# Mutating a nanobody against the toxin HigB-2

The target is the bacterial toxin HigB-2: MTREFIGLPEFLNRWYKAGLNDNDLCELELYLCKYPEKGVLIKGTDGLRKIRWKRESKGKSGGMRVLYVDFLYFEKIYLISVYTKSDKANISNREKKDIKKLIELLKNELERKRIK

The starting design is a 125-residue nanobody: QVQLVESGGGLVQTGGSLRLSCAASGRTSNIEGTGWFRQAPGKEREFVSSIYFSDDETFYANSVKGRFTISRDNAKNTVYLQMNSLKAEDTAVYYCAAIQLLGITGGILRFKAYWGQGTQVTVSS

The model cannot place this design on the toxin with confidence. All structures and binding effects here come from prediction, and none from laboratory measurement. Each step mutates the template, the best design so far. Mutated residues belong to the nanobody and their contact partners to the target. Numbering is sequential along each chain, without an antibody scheme.

## Step 1: Y52→D and F59→I

Both CDR2 aromatics lack reliable contacts. The variant's affinity probably sinks below the template's. Its placement stays uncertain, leaving the drop unexplained.

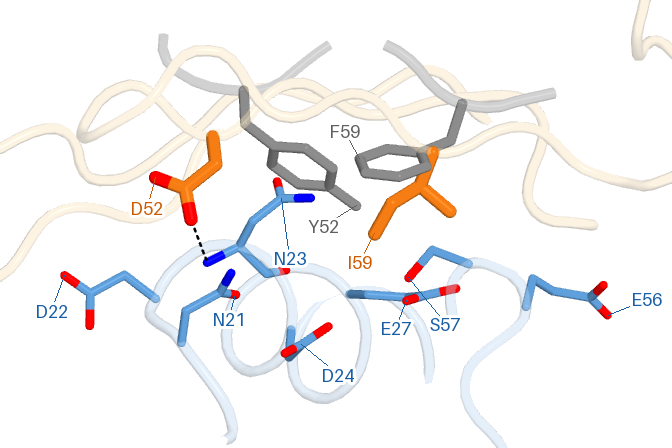
Y52→D and F59→I near target N23, E27 and S57, with old side chains gray, new ones orange and target residues blue. Dashes in these pictures mark polar contacts in a single prediction; the text goes by what most predictions agree on, which may be fewer bonds.

## Step 2: E57→Y

E57, also in CDR2, has no established partner. Adding this mutation should make binding weaker. Again no dependable pose emerges to show why.

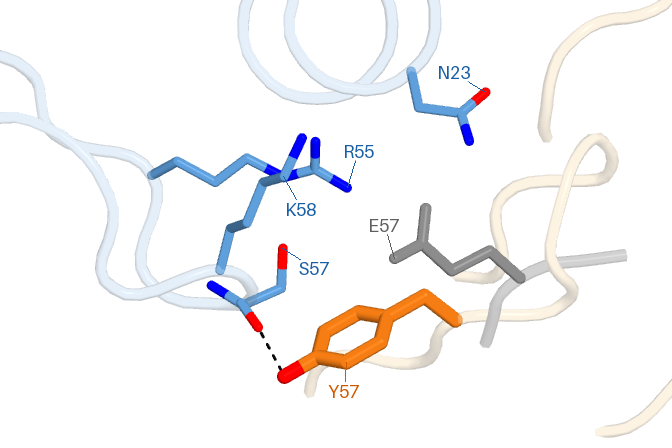
E57→Y near target N23, R55 and K58.

## Step 3: G35→T and E57→Q

Neither G35 in CDR1 nor E57 has known contacts. Predicted binding goes down. The pose remains unsettled, and the mutations' effects cannot be separated.

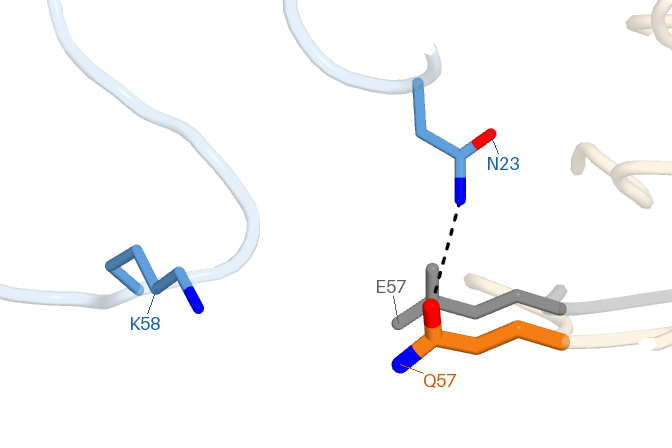
E57→Q near target N23 and K58.

## Step 4: L109→R

L109 lies in CDR3, with no defined contacts. In predicted binding, the variant has a large advantage and becomes the template.

A confident pose appears. R109 pairs backbones with target G7, rests against L12 and Y16, hydrogen-bonds to Y16 and forms a salt bridge with D22. A polar side chain probably suits this partly acidic patch better than leucine.

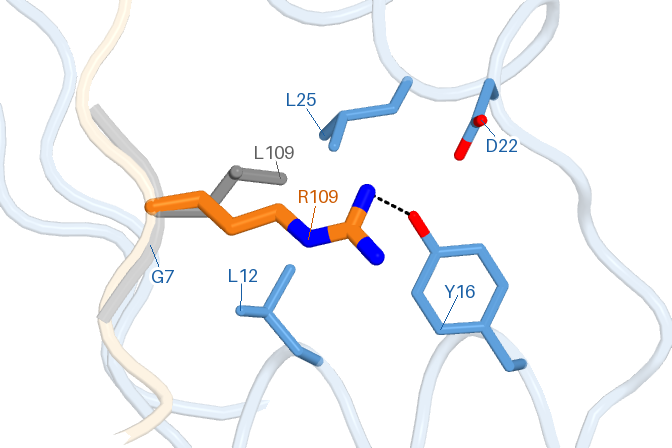
L109→R with target G7, L12, Y16 and D22.

## Step 5: F59→L and R110→H

F59 leans on target R55 and S57, while R110 in CDR3 forms a salt bridge with E4. The variant is predicted to lose much affinity.

L59 touches N23 and S57, and H110 hydrogen-bonds to E4 and meets I6. Nanobody S54 and D55 lose their hydrogen bonds to N23, and A113 its bond to T2. Either mutation could be responsible.

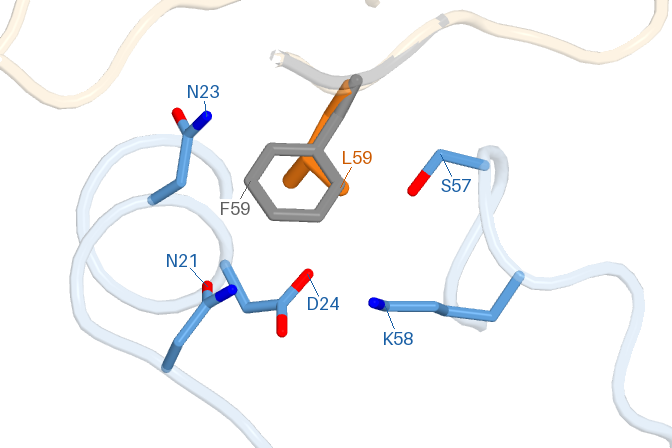
F59→L near target N23 and S57, with the old binder laid onto the new pose.

## Step 6: F59→L

The ring that touches target R55 and S57 is now replaced alone. This probably makes no real difference to binding, and the template stays.

L59 retains S57, although nanobody S54 lets go of N23. The ring seems dispensable, which points to H110, alone or in combination, as the problem in step 5.

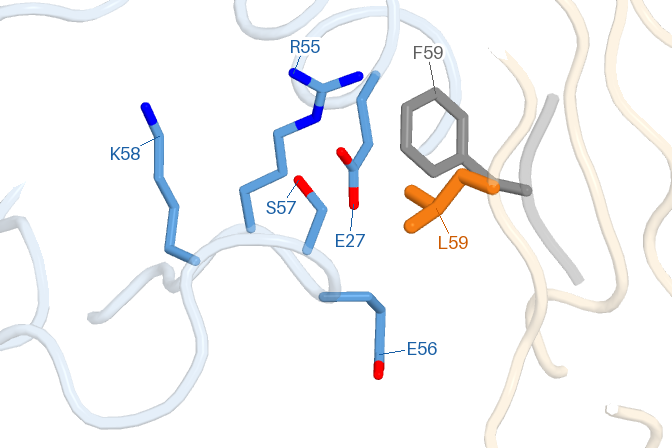
F59→L near target R55 and S57.

## Step 7: R110→A

R110 is the salt-bridge partner of target E4. The variant's affinity probably falls far below the template's.

A110 only grazes E4, F5 and I6, and nanobody E57 loses its salt bridge to R55. Alanine is likely too small to grip this target strand.

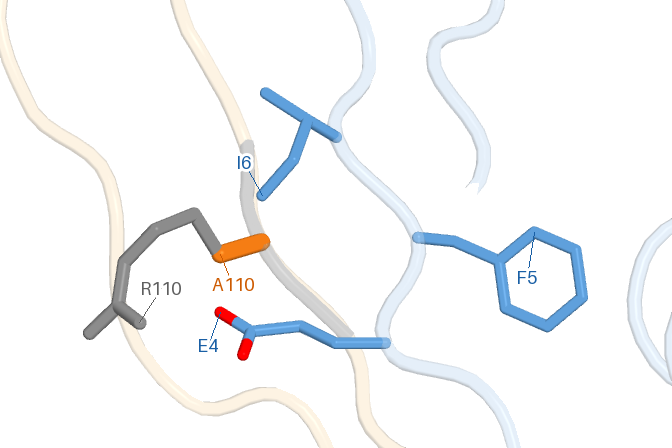
R110→A beside target E4, F5 and I6.

## Step 8: E57→G

In the template, E57 hydrogen-bonds to target N23 and pairs with R55. This mutation should make binding much weaker.

G57 hardly reaches N23, and nanobody S54 loses its bond there too. Glycine removes a polar anchor and may loosen CDR2.

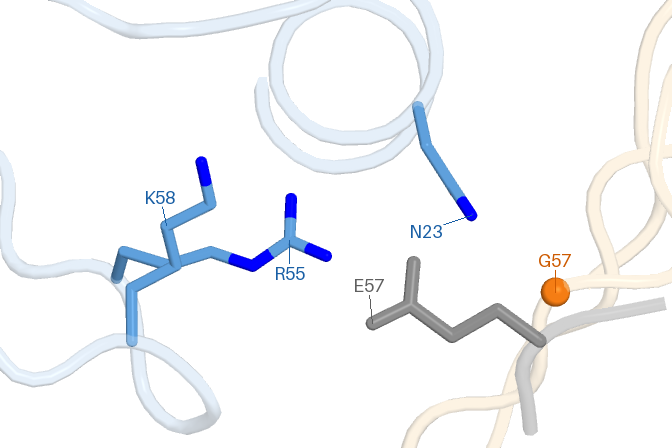
E57→G near target N23 and R55.

## Step 9: R109→H

R109 engages target G7, L12, Y16 and D22. Predicted binding stays about level, so arginine remains.

H109 keeps the G7 backbone bond and the L12 contact but gives up Y16 and D22. The salt bridge therefore appears optional.

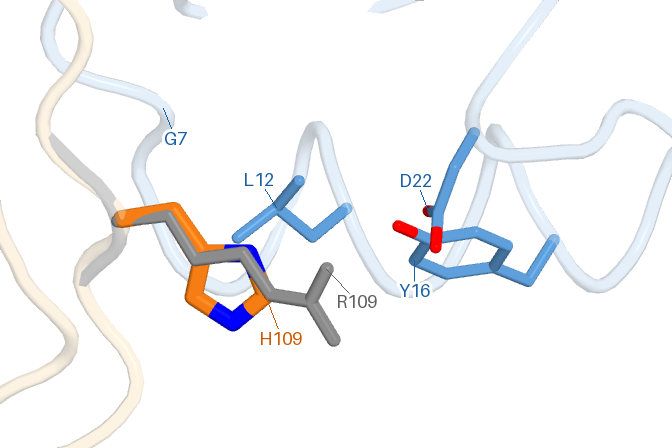
R109→H with target G7, L12, Y16 and D22.

## Step 10: A113→T

A113 in CDR3 makes backbone hydrogen bonds with target T2 and R3 and nestles against C33. Predicted binding strongly favors the template.

T113 keeps R3 and C33 and adds F5, but the T2 bond disappears, as does nanobody E57's bridge to R55. The branched side chain may crowd the backbone pairing.

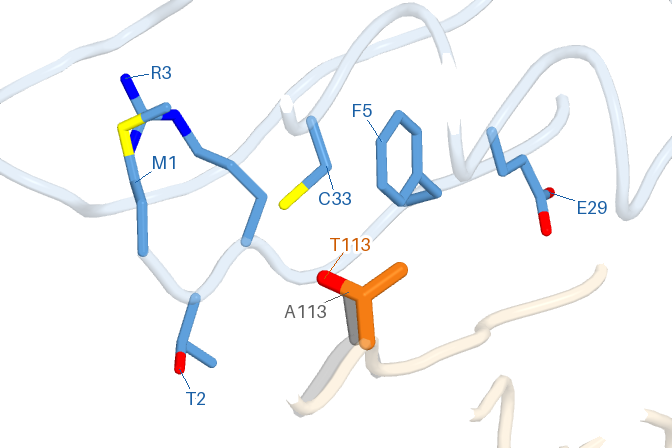
A113→T among target T2, R3, F5 and C33.

## Step 11: F111→S

F111 in CDR3 pairs backbones with target F5, its ring against F5, L25 and E29. The variant gains predicted affinity and becomes the template.

S111 preserves the backbone bond and hydrogen-bonds to E29. Nanobody R109 now reaches L25 and forms a salt bridge with E29, releasing Y16. Removing the ring probably gives the acidic E29 room for polar partners, outweighing lost contacts such as nanobody E57's bridge to R55.

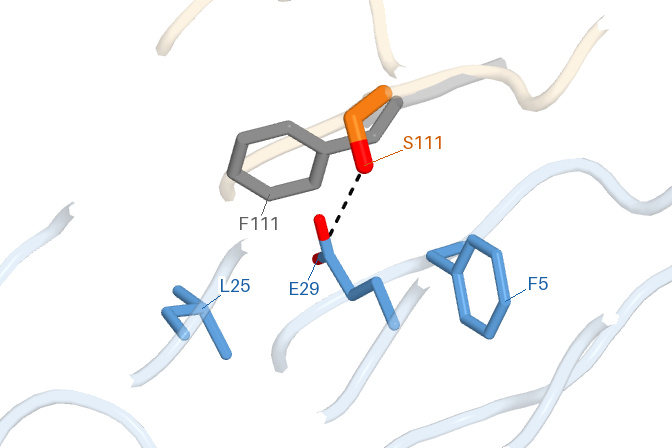
F111→S with target F5, L25 and E29.

## Step 12: A97→D and G107→L

In CDR3, A97 brushes target L30, and G107 skims G7, L8, P9 and L12. Together the mutations probably impair binding severely.

The model can no longer place the nanobody reliably. A charge beside L30 or extra bulk at 107 could each be the cause.

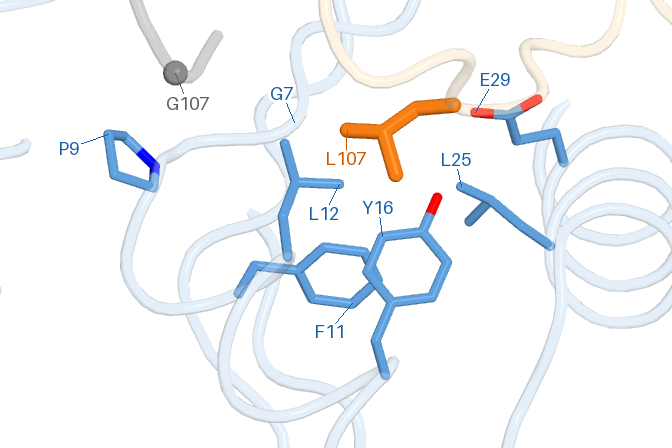
G107→L near target G7, P9 and L12, with the variant laid onto the earlier design's pose.

## Step 13: F59→I and R110→Y

F59 touches target S57. R110 pairs with E4 but also sits near the like-charged K76. The variant's affinity probably rises above the template's, and both mutations carry forward.

I59 keeps S57, and Y110 lies against I6. Tyrosine plausibly covers the strand better than histidine or alanine while avoiding repulsion from K76, though neither mutation is isolated here.

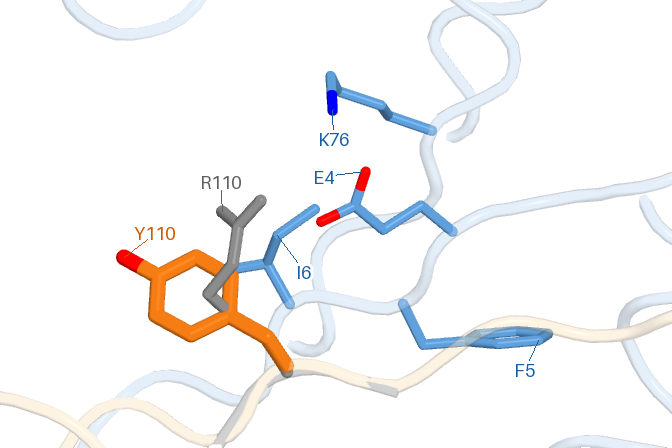
R110→Y near target E4, I6 and K76.

## Step 14: Y52→E and R109→Y

Y52 spans target N23, C26 and E27. R109 contacts G7, L12 and L25 and pairs with E29. Adding these mutations should make binding far weaker.

E52 retains only N23. Y109 keeps arginine's partners, with a hydrogen bond replacing the salt bridge. Lost helix coverage and a new negative charge near E27 are plausible causes, but Y109 may contribute.

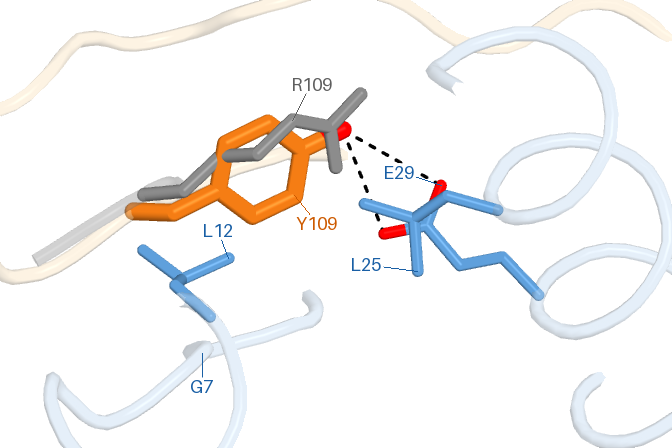
R109→Y with target G7, L12, L25 and E29.

## Step 15: Y52→S and S54→Y

Y52 covers target N23, C26 and E27, and S54 in CDR2 hydrogen-bonds to N23. Predicted binding drops sharply.

S52 bonds to N23 and Y54 meets D22, but neither replaces the contacts with C26 and E27. This fits a need for the ring at 52, without proving it.

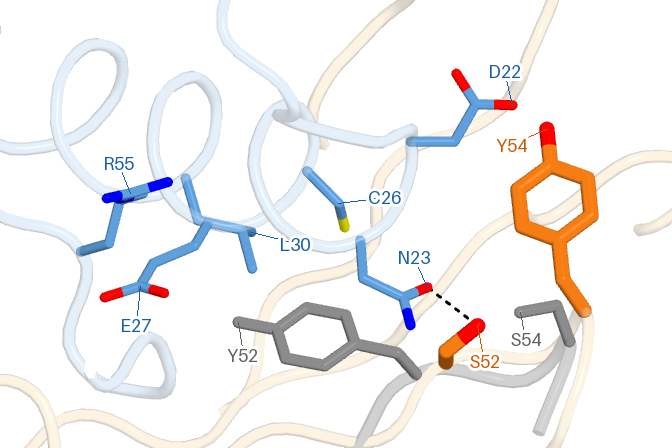
Y52→S and S54→Y near target D22, N23, C26 and E27.

## Step 16: S54→K

S54, hydrogen-bonded to target N23, now changes alone. The template has the advantage in predicted binding.

K54 finds no lasting partner. Step 6 tolerated losing the same bond, so lysine's length or charge may also matter.

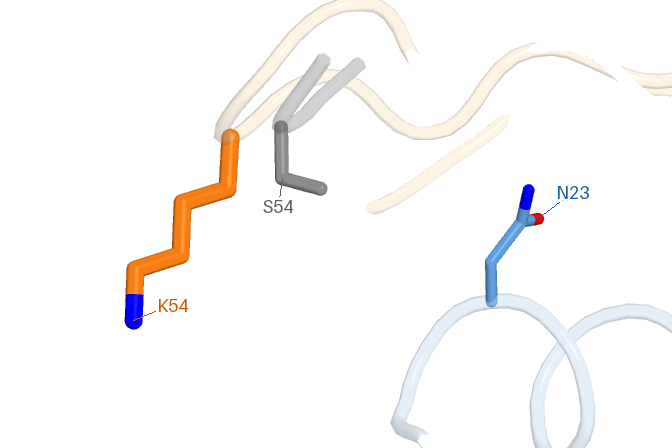
S54→K near target N23.

## Step 17: E32→R

E32 in CDR1 makes only glancing contact with target C26. The variant roughly keeps its predicted affinity and is not adopted.

R32 settles against C26, and both it and nanobody R109 form salt bridges with D22. The contacts do not explain why this brings no gain.

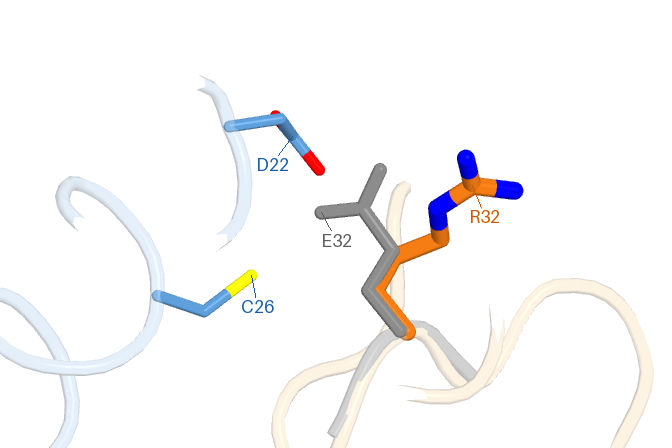
E32→R with target D22 and C26.

## Step 18: T34→V

T34 in CDR1 has no persistent target contact. The mutation probably impairs binding greatly.

V34 has none either, yet CDR2 shifts: Y52 trades target E27 for D22, and S54 and D55 lose their bonds to N23. Threonine's hydroxyl may help hold the loops in shape.

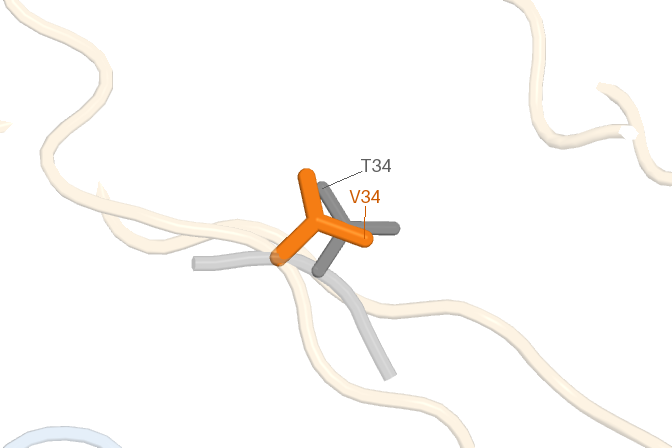
T34→V, with no target residue close enough to draw.

## The final design

The best design comes from step 13 and carries F59→I, L109→R, R110→Y and F111→S: QVQLVESGGGLVQTGGSLRLSCAASGRTSNIEGTGWFRQAPGKEREFVSSIYFSDDETIYANSVKGRFTISRDNAKNTVYLQMNSLKAEDTAVYYCAAIQLLGITGGIRYSKAYWGQGTQVTVSS

It has a confidently modelled interface and far better predicted binding than the start.

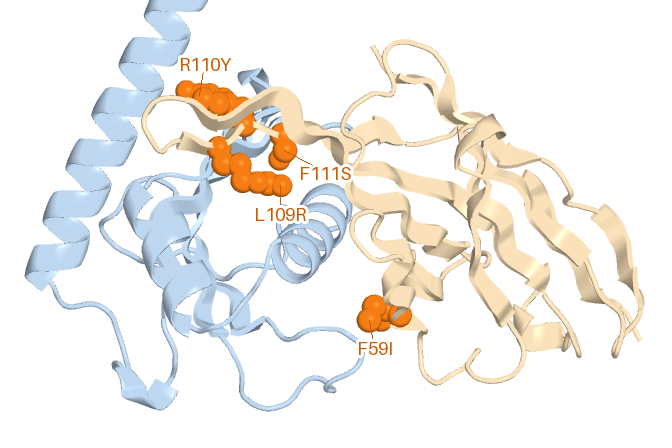
The final complex, with the target pale blue, the binder pale orange and the changed side chains as orange spheres.

## What the target wants

The predictions favor a CDR3 that runs along the target's N-terminal strand, with nanobody 109, 111 and 113 pairing backbones with G7, F5 and R3. They favor arginine at 109 (histidine was comparable before step 11), a large side chain such as tyrosine at 110 over I6, a small polar one at 111 facing E29, and alanine at 113.

On the target's helix, they favor keeping nanobody Y52 over C26 and E27, with polar S54, D55 and E57 around N23. Nanobody I99, F37 and W115 provide nonpolar contact along the stretch from C26 to K34, though they were never mutated. Position 59 appears to accept several hydrophobic residues.

The predictions argue against alanine at 110, branching at 113, glycine at 57, lysine at 54, combining D97 with L107, and valine in place of T34, which seems to matter without touching the target.